The target is bis(5'-nucleosyl)-tetraphosphatase (symmetrical).

Target sequence: MKIEEAQSTIREMLPDKRYRHSLGVSETAGKLAARFGADVDKARLAGMLHDIVKYFPDKKLRQLIEQHPDISNEYLLYSNNLWHAPAGAAYVEQTLGVKDRDILNAITYHTTGKKDMTRLEKIIFLADYIEPGRDFPGVEDVRKAAENSLDEAVFEELLRTITHLLDQHQRVYPDTFFAYNDLVGSQNNQ

Starting minibinder sequence: DAELRRQLEEAESYIEFLARAAKKLTGEGKKAFVAEVRASPAYRRLRAFLRNLDRSAVSKETLDKLFDKVEDLEDAMNPGNGSKYDR

Structure prediction before any mutation:
């Protein structure tokens, strides 16, 4: 699938603000891939498609998760806001014909992270958080870390996410803790 | 149909009201407001309605406008760090 075809698809499937966010993530992911030595075209495509099923109804998201042999049903026990990532990867594979495992995994894990993330998975996870349209408190600190170290920036995102979830007494999907544990200490990385 | 259109108008009005109210608040006042809204039966009913909405029964234009307003509300009510669990 070409990037222009993906852009046209999400323009039809997403409301304007989510569509513009997806453009921002695609562009940011491409820049991070160039900076940190990952496949730029894969990064742009995964970023473009990462939220494609964001606003599917719960029944459709659940079906995409349950019917896919490689997706854990455990997602269904957590925040519905996590479901579109694995469901989106299933949709992109089955309906759009994208078969590249690197792209599909980068979409799957873009909300939670996971143990042993690839560089591409880290890039999409981070790009979703720091793209230029994001303006929440603390985002500039993560953008600054991303100038020097992918792992430091991803760690900062994980730290902020887990801290927030604990403060709100929300469930933390296990993969988010595994990603954190993989990257603890990265603040000293040059 | 006519009932769905009424439900969509009610959801849209409530979303706009919550977003405006949240935008006027900062600090502890916003945190308290957001916690109260998230715990309320009305907000839970809104979330259930949105998540179970049959997209085939609603025009793309109506869905896009509705979900752009949902995006505004999530931005206004997010008290923290851009957590993907909350968006």
């Amino acid at each position: 699938m070409k990037i222009e075809e993906a852009q046209s698809t999400i323009r039809e499937m997403l409301p304007d603000k989510r569509y513009r966010h997806s453009l921002g993530v695609s562009e940011t992911a491409g820049k991070l891939a160039a900076r940190f030595g990952a496949d730029v075209d894969k990064a742009r495509l995964a970023g473009m498609l990462h939220d494609i099923v964001k606003y599917f109804p719960d029944k459709k998201l659940r079906q995409l998760i349950e019917q896919h042999p490689d997706i854990s049903n455990e997602y269904l026990l957590y925040s519905n806001n996590l479901w579109h990532a694995p469901a989106g990867a299933a949709y992109v594979e089955q309906t759009l014909g994208v078969k590249d495992r690197d792209i599909l995994n980068a979409i799957t894990y873009h909300t939670t992270g996971k143990k042993d993330m690839t560089r591409l998975e880290k890039i999409i996870f981070l790009a979703d958080y720091i793209e230029p349209g994001r303006d929440f408190p603390g985002v500039e600190d993560v953008r600054k870390a991303a100038e020097n170290s992918l792992d430091e920036a991803v760690f900062e995102e994980l730290l902020r996410t887990i801290t927030h979830l604990l403060d709100q007494h929300q469930r933390v999907y296990p993969d988010t803790f595994f990603a954190y544990n993989d990257l603890v200490g990265s603040q000293n990385n040059q | 149909d006519a009932e769905l259109r009424r439900q969509l108008e009610e959801a849209e009005s409530y979303i706009e009201f919550l977003a405006r109210a949240a935008k006027k608040l900062t600090g502890e006042g916003k945190k308290a407001f957001v916690a109260e809204v998230r715990a309320s039966p009305a907000y839970r009913r809104l979330r259930a309605f949105l998540r179970n909405l049959d997209r085939s029964a609603v025009s793309k234009e109506t869905l896009d406008k509705l979900f752009d307003k949902v995006e505004d509300l999530e931005d206004a009510m997010n008290p923290g760090n851009g957590s993907k669990y909350d968006r």

Every binding verdict here is computed from the interface of a predicted structure; nothing is measured.

## Design 1: R55Y+E71L+G82M

What R55Y+E71L+G82M does to predicted binding is weaken it. On binder helix 4, E71 forms a salt bridge with target R18 and hydrogen-bonds to target Y55; leucine can do neither and only rests against target K17. The new loop tyrosine shifts from target P57 to Y55, and binder M82 reaches target Y129, P137 and R160. Binder D68 and D72 also lose polar contacts, so helix 4 may give up more than the loops gain. The start remains the working design.

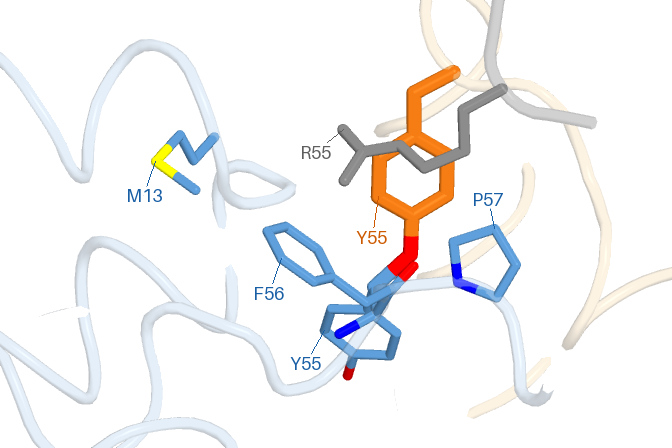
R55Y beside target M13, Y55, F56 and P57, with the old side chain gray, the new one orange and target residues blue. The close-ups each come from a single predicted structure, whose polar contacts are dashed; the text counts only contacts that most of the models share.

## Design 2: F67L+D68L+Y85F

Incorporating F67L+D68L+Y85F is predicted to reduce affinity sharply, and the binder can no longer be placed reliably. In the working design, F67 lies against target P15 and Y55, D68 hydrogen-bonds to the backbone of target D16 and K17, and Y85, in the binder's tail, bonds to target Y173 and T176. The swaps remove a ring, a carboxylate and a hydroxyl at once, and any could matter.

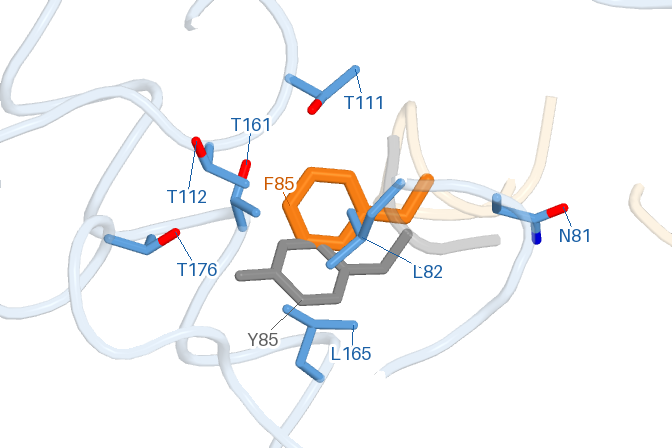
Y85F among target N81, L82, T111, T112, T161, L165 and T176.

## Design 3: G82E+Y85F

Consider G82E+Y85F, which worsens modelled binding. Binder E82 gains salt bridges to target R18 and R134, where glycine made little contact. F85 still meets target T161 and L165 but loses the tyrosine's hydrogen bonds, and binder N81 loses its bonds to target Y129 and R160. The new charge pairs apparently fail to pay for a disturbed tail, though neither swap is isolated.

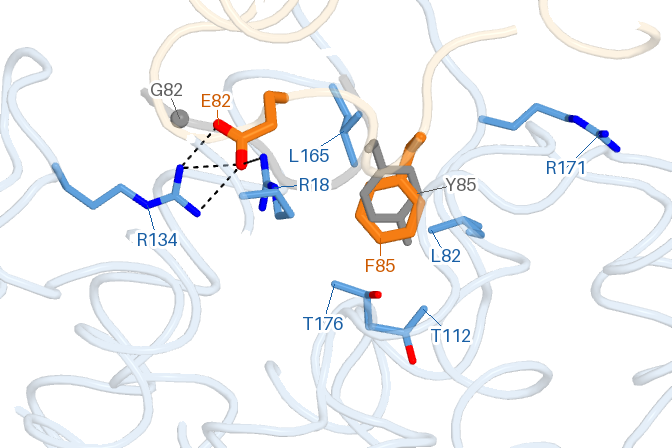
Y85F and G82E with target R18, L82, T112, R134, L165, R171 and T176.

## Design 4: G82F+S83L+K84A

The binder is changed by G82F+S83L+K84A. What follows for predicted binding is impairment. Binder K84 reaches into an acidic pocket, pairing with target D128 and E157 and bonding to the backbone of H110 and F125. Alanine has neither the reach nor the charge, and sits by target H164 and L165 instead. Binder L83 moves from target H164 to F136, while F82 only grazes both. Emptying the pocket is a likely cost, although crowding the tail may contribute.

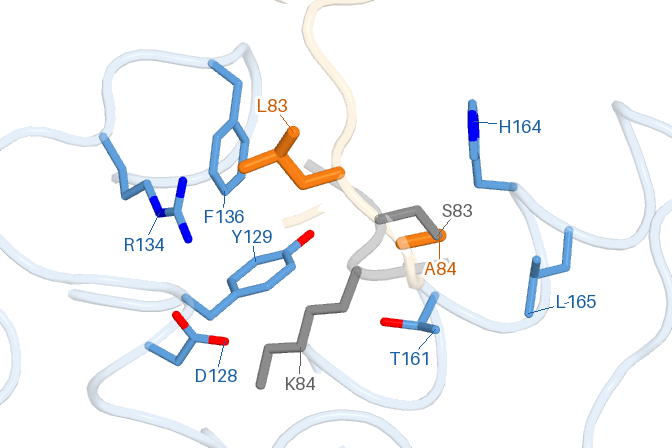
K84A and S83L with target D128, Y129, R134, F136, T161, H164 and L165.

## Design 5: F67K

In the predictions, F67K appears to compromise binding severely, leaving no trustworthy bound arrangement. This lone swap shows how much rests on one helix 4 side chain. Phenylalanine covers the rings of target P15 and Y55, and a flexible, charged lysine is probably a poor partner for that nonpolar patch. Losing the same ring could also account for design 2.

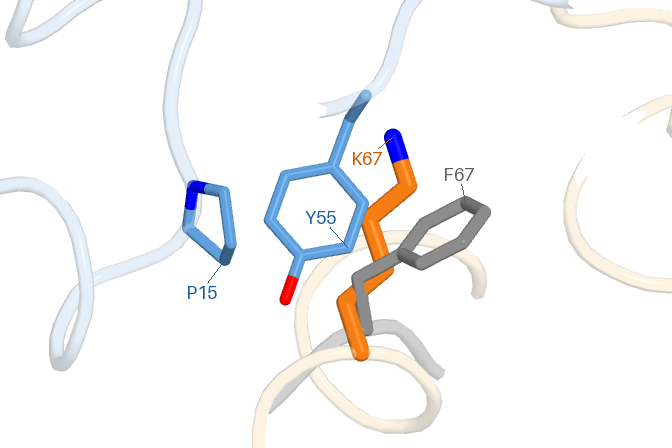
F67K next to target P15 and Y55.

## Design 6: P79S

What P79S does to computed binding is strengthen it. The proline, in the loop after binder helix 4, has no stable target contact, and serine only brushes target F136 and P137. Further along, binder G82 takes over from N81 in bonding to target Y129, and K84 trades packing against Y129 for target H110 and F125. Releasing proline's backbone constraint may let the tail settle better. P79S enters the working design.

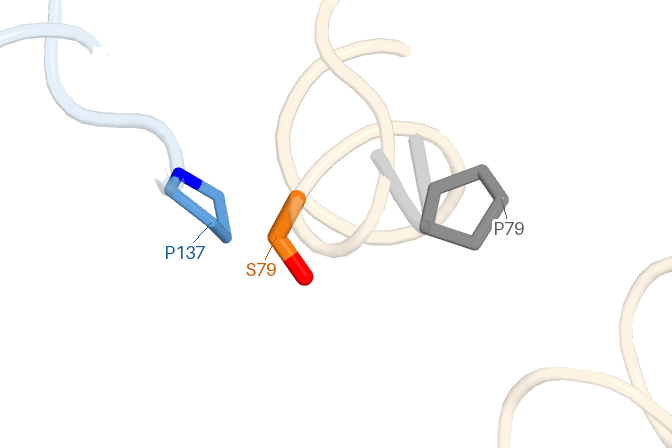
P79S near target P137, with the old binder laid onto the new pose.

## Design 7: K60Y

Incorporating K60Y is expected to reduce affinity. From binder helix 4, both residues lean on target E12 and hydrogen-bond to the backbone of target R11, so the local contacts do not explain the drop. Binder K84 also loses its packing against target H110, but the connection is unclear.

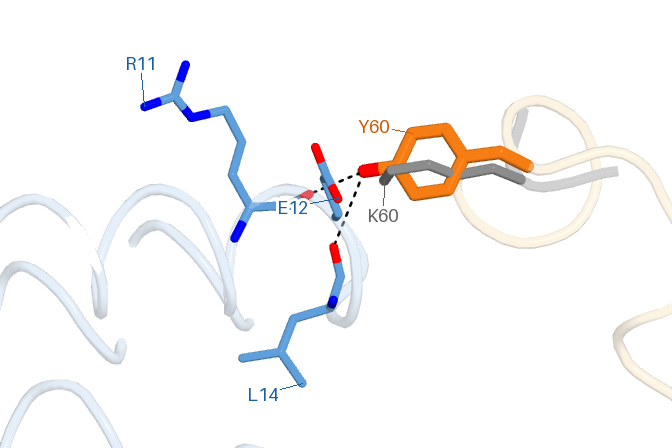
K60Y alongside target R11, E12 and L14.

## Design 8: E71M+D72N+S79E

Consider E71M+D72N+S79E, which greatly worsens predicted binding. Binder M71 lies along target K17 and R18 without the glutamate's salt bridge or its bond to target Y55. N72 reduces a salt bridge with target K17 to a hydrogen bond, and E79 replaces the helpful serine without finding a lasting partner. Neutralizing two acids facing a basic patch may be costly, but the loop swap could share the blame.

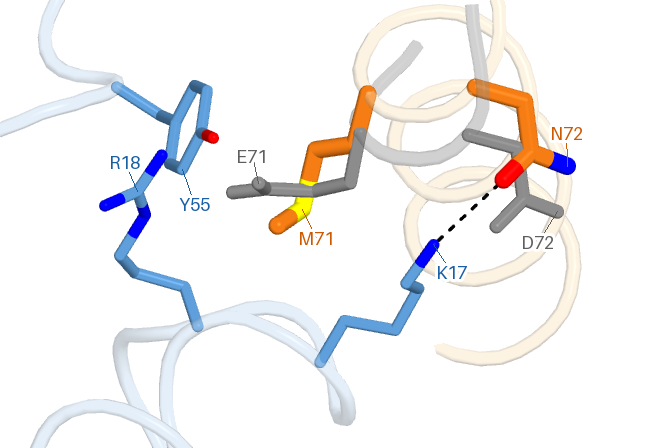
E71M and D72N facing target K17, R18 and Y55.

## Design 9: R55L+E71W+Y85M

The binder is changed by R55L+E71W+Y85M. What follows for modelled binding is little net effect. Binder L55 stays against target P57. W71 gives up the glutamate's polar bonds but spreads over target K17, R18 and H21. M85 loses the hydroxyl's bonds, keeps target L82, T161 and L165, and adds T112. Packing may therefore substitute for polar contacts at these sites, or the swaps may offset each other. None is kept.

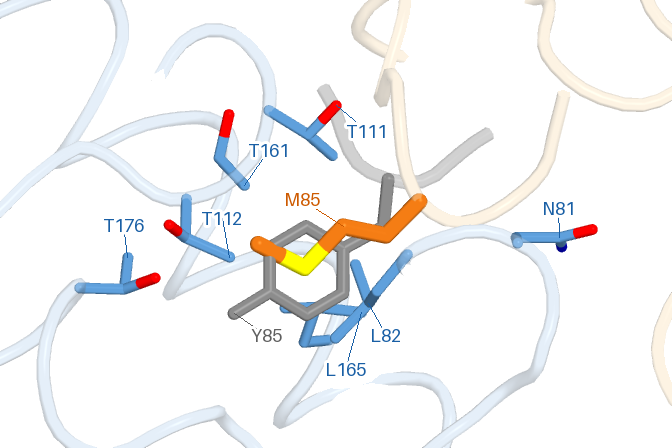
Y85M among target N81, L82, T111, T112, T161, L165 and T176.

## Design 10: R51L

As computed, R51L appears to compromise binding. On binder helix 3, arginine lies against target D58 and N80, with a main-chain hydrogen bond to D58. Leucine retains only the packing against D58. A long, positive side chain probably suits this polar, acidic spot better, and a new salt bridge from binder K31 to target D167 does not make up the difference.

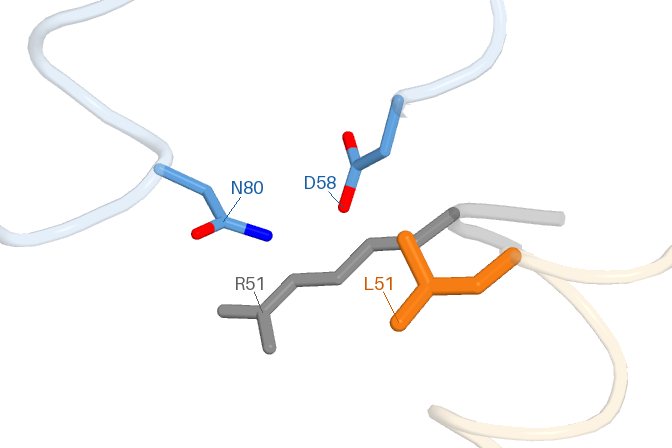
R51L beside target D58 and N80.

## Design 11: D72T+D86E

What D72T+D86E does to predicted binding is strengthen it. Binder T72 surrenders the salt bridge to target K17, while E86 in the tail skims target Q170 as well as N81 and H164. These contacts offer no clear reason for the gain, though they show that the bridge from position 72 is dispensable in this combination. Both swaps join the working design.

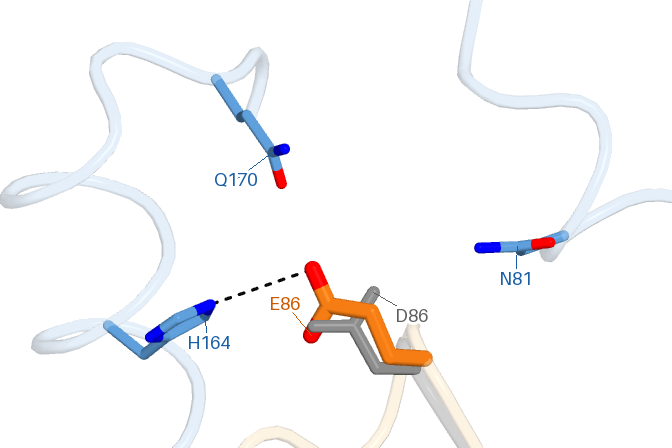
D86E near target N81, H164 and Q170.

## Design 12: K31R+N81A

Incorporating K31R+N81A is predicted to reduce affinity. Neither lysine nor arginine at position 31, on binder helix 2, holds a stable target contact here, and binder A81 meets target H164 just as the asparagine does. The tail even adds contacts with target T112 and Q170, so the loss goes unexplained and cannot be assigned to either swap.

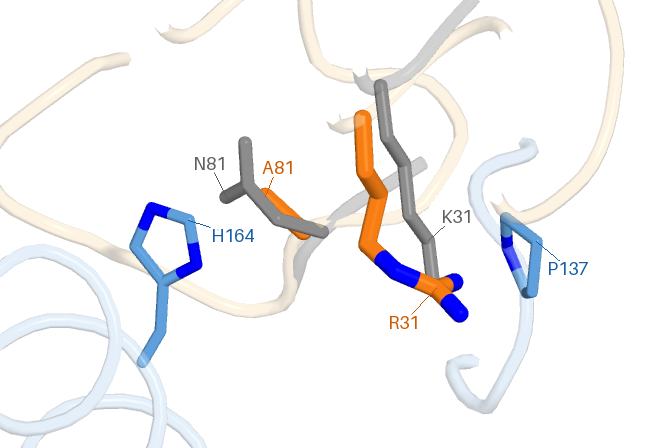
Binder swaps N81A and K31R, shown with target P137 and H164.

## Design 13: K60R+N81I+G82H

Consider K60R+N81I+G82H, which makes computed binding much worse. Binder R60 adds bonds to the backbone of target R11 and E12, and I81 remains on target H164. H82 presses against target Y129 and F136 but lacks glycine's backbone bond to Y129, while binder K84 loses its backbone bond to target T161. Every replacement of G82 so far belongs to a poorer design, suggesting that the tail needs glycine's flexibility, though none is tested alone.

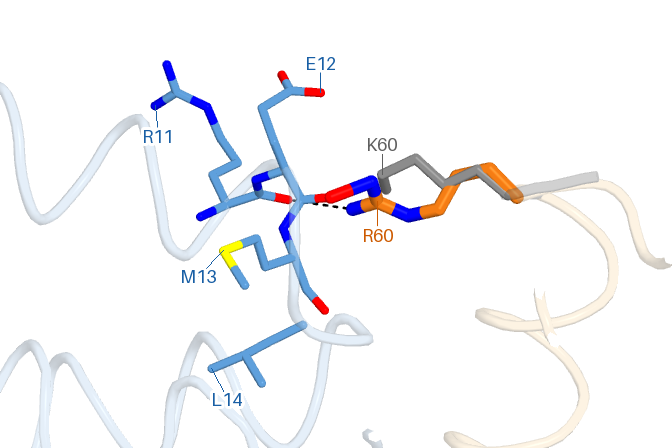
K60R alongside target R11, E12, M13 and L14.

## Design 14: K84R

The binder is changed by K84R. What follows for predicted binding is impairment. Arginine preserves the salt bridges to target D128 and E157, but loses the hydrogen bonds to target F125 and T161 and brings its charge near target R134. Positive charge alone is evidently not enough: the pocket seems to fit lysine's compact amine better than a broad guanidinium group.

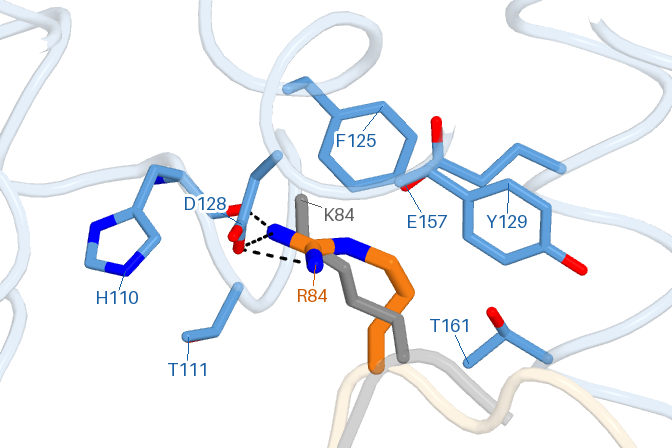
K84R among target H110, T111, F125, D128, Y129, E157 and T161.

## Design 15: R55Q+N81M

In the predictions, R55Q+N81M appears to be neutral. Binder Q55 keeps the hydrogen bond to the backbone of target Y55 while letting go of P57, and M81 takes the asparagine's place against target H164. With so little changed, both loop positions look fairly tolerant. The working design stays as it is.

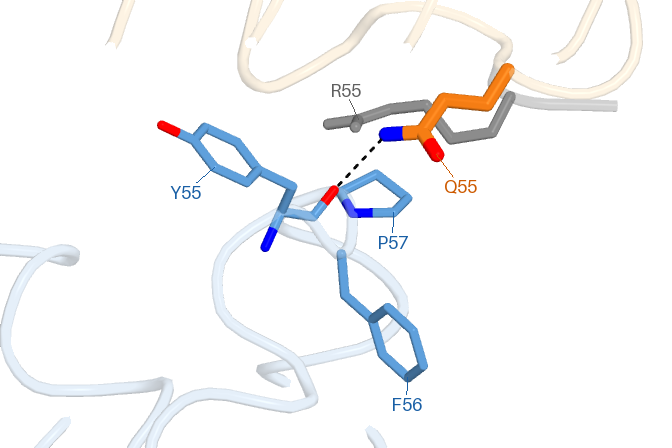
R55Q beside target Y55, F56 and P57.

## Design 16: R55Q+D68N+N78A

What R55Q+D68N+N78A does to modelled binding is strengthen it. On binder helix 4, N68 keeps the hydrogen bonds to the backbone of target D16 and K17 without holding a negative charge beside D16. Binder A78 finds target F136, where asparagine had no lasting contact, and Q55 behaves as in design 15. Binder R47 also gains a bond to target N81. Relief of repulsion is a plausible reason, but the new packing could count too. All three swaps are carried forward.

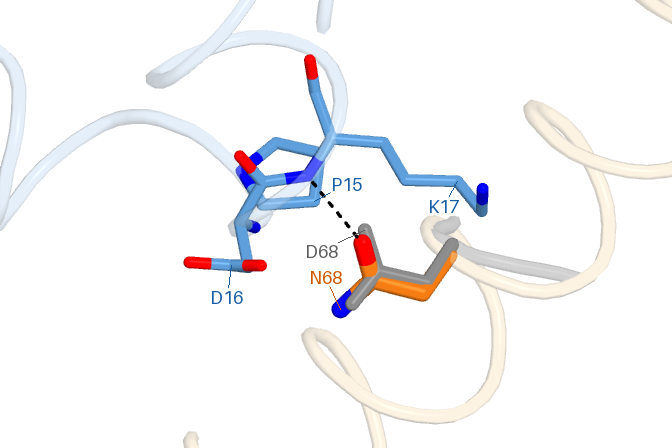
D68N against target P15, D16 and K17.

## Design 17: L53M+N81A+S83G

Incorporating L53M+N81A+S83G is predicted to boost affinity. Binder A81 exchanges a hydrogen bond to target H164 for packing against R160 and H164 and a backbone bond to target Y129. G83 largely withdraws from target T161 and H164, and loop residue M53 loses leucine's faint touch on target P57. Smaller residues may let the tail reseat, but N81A also appears in the poorer design 12, so it cannot simply take the credit. These swaps enter the working design.

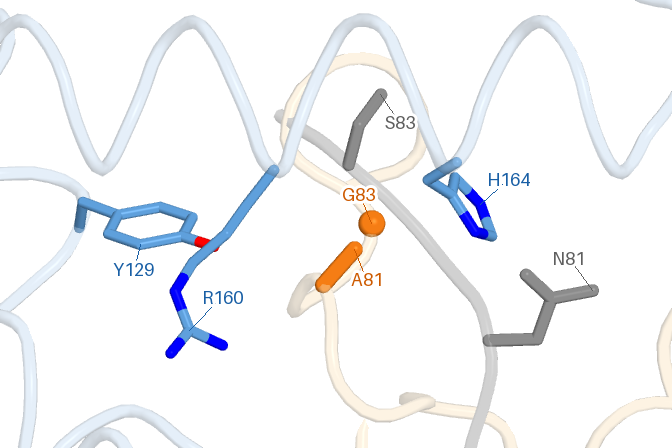
N81A and S83G with target Y129, R160 and H164, the old binder laid onto the new pose.

## What the predictions favor

Design 17 is the best overall, carrying L53M+R55Q+D68N+D72T+N78A+P79S+N81A+S83G+D86E. Its predicted binding is far better than that of the start, and its interface is modelled with confidence.

Final sequence: DAELRRQLEEAESYIEFLARAAKKLTGEGKKAFVAEVRASPAYRRLRAFLRNMDQSAVSKETLDKLFNKVETLEDAMASGAGGKYER

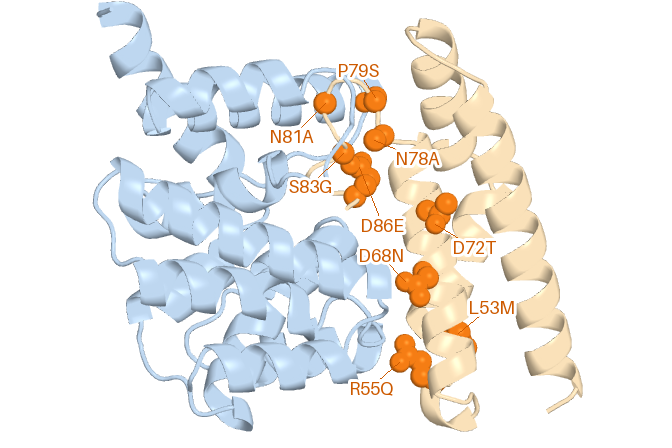
The whole final complex, with the target pale blue, the binder pale orange and side chains that differ from the start as orange spheres.

The predictions favor three anchors, each supported by a single swap: an aromatic F67 over target P15 and Y55, K84 in the acidic pocket formed by target D128 and E157, and R51 against target D58 and N80. They also prefer lysine to tyrosine at binder position 60.

Evidence from combined swaps is softer. It favors a neutral hydrogen-bonding residue at binder position 68, beside target D16. E71 suits target R18 and Y55, and binder Y85 suits the site lined by target L82, T161, L165 and T176, although tryptophan at 71 and methionine at 85 are tolerated in one combination. Leading into K84, the favored residues are small: A78, S79, A81, G82 and G83.

The predictions argue against lysine at 67, arginine at 84, leucine at 51 and proline at 79, and less directly against replacing G82 or putting phenylalanine at 85. Overall, they favor a binder that keeps its anchors, avoids like charges beside them, and leaves its tail supple enough to seat K84 and Y85.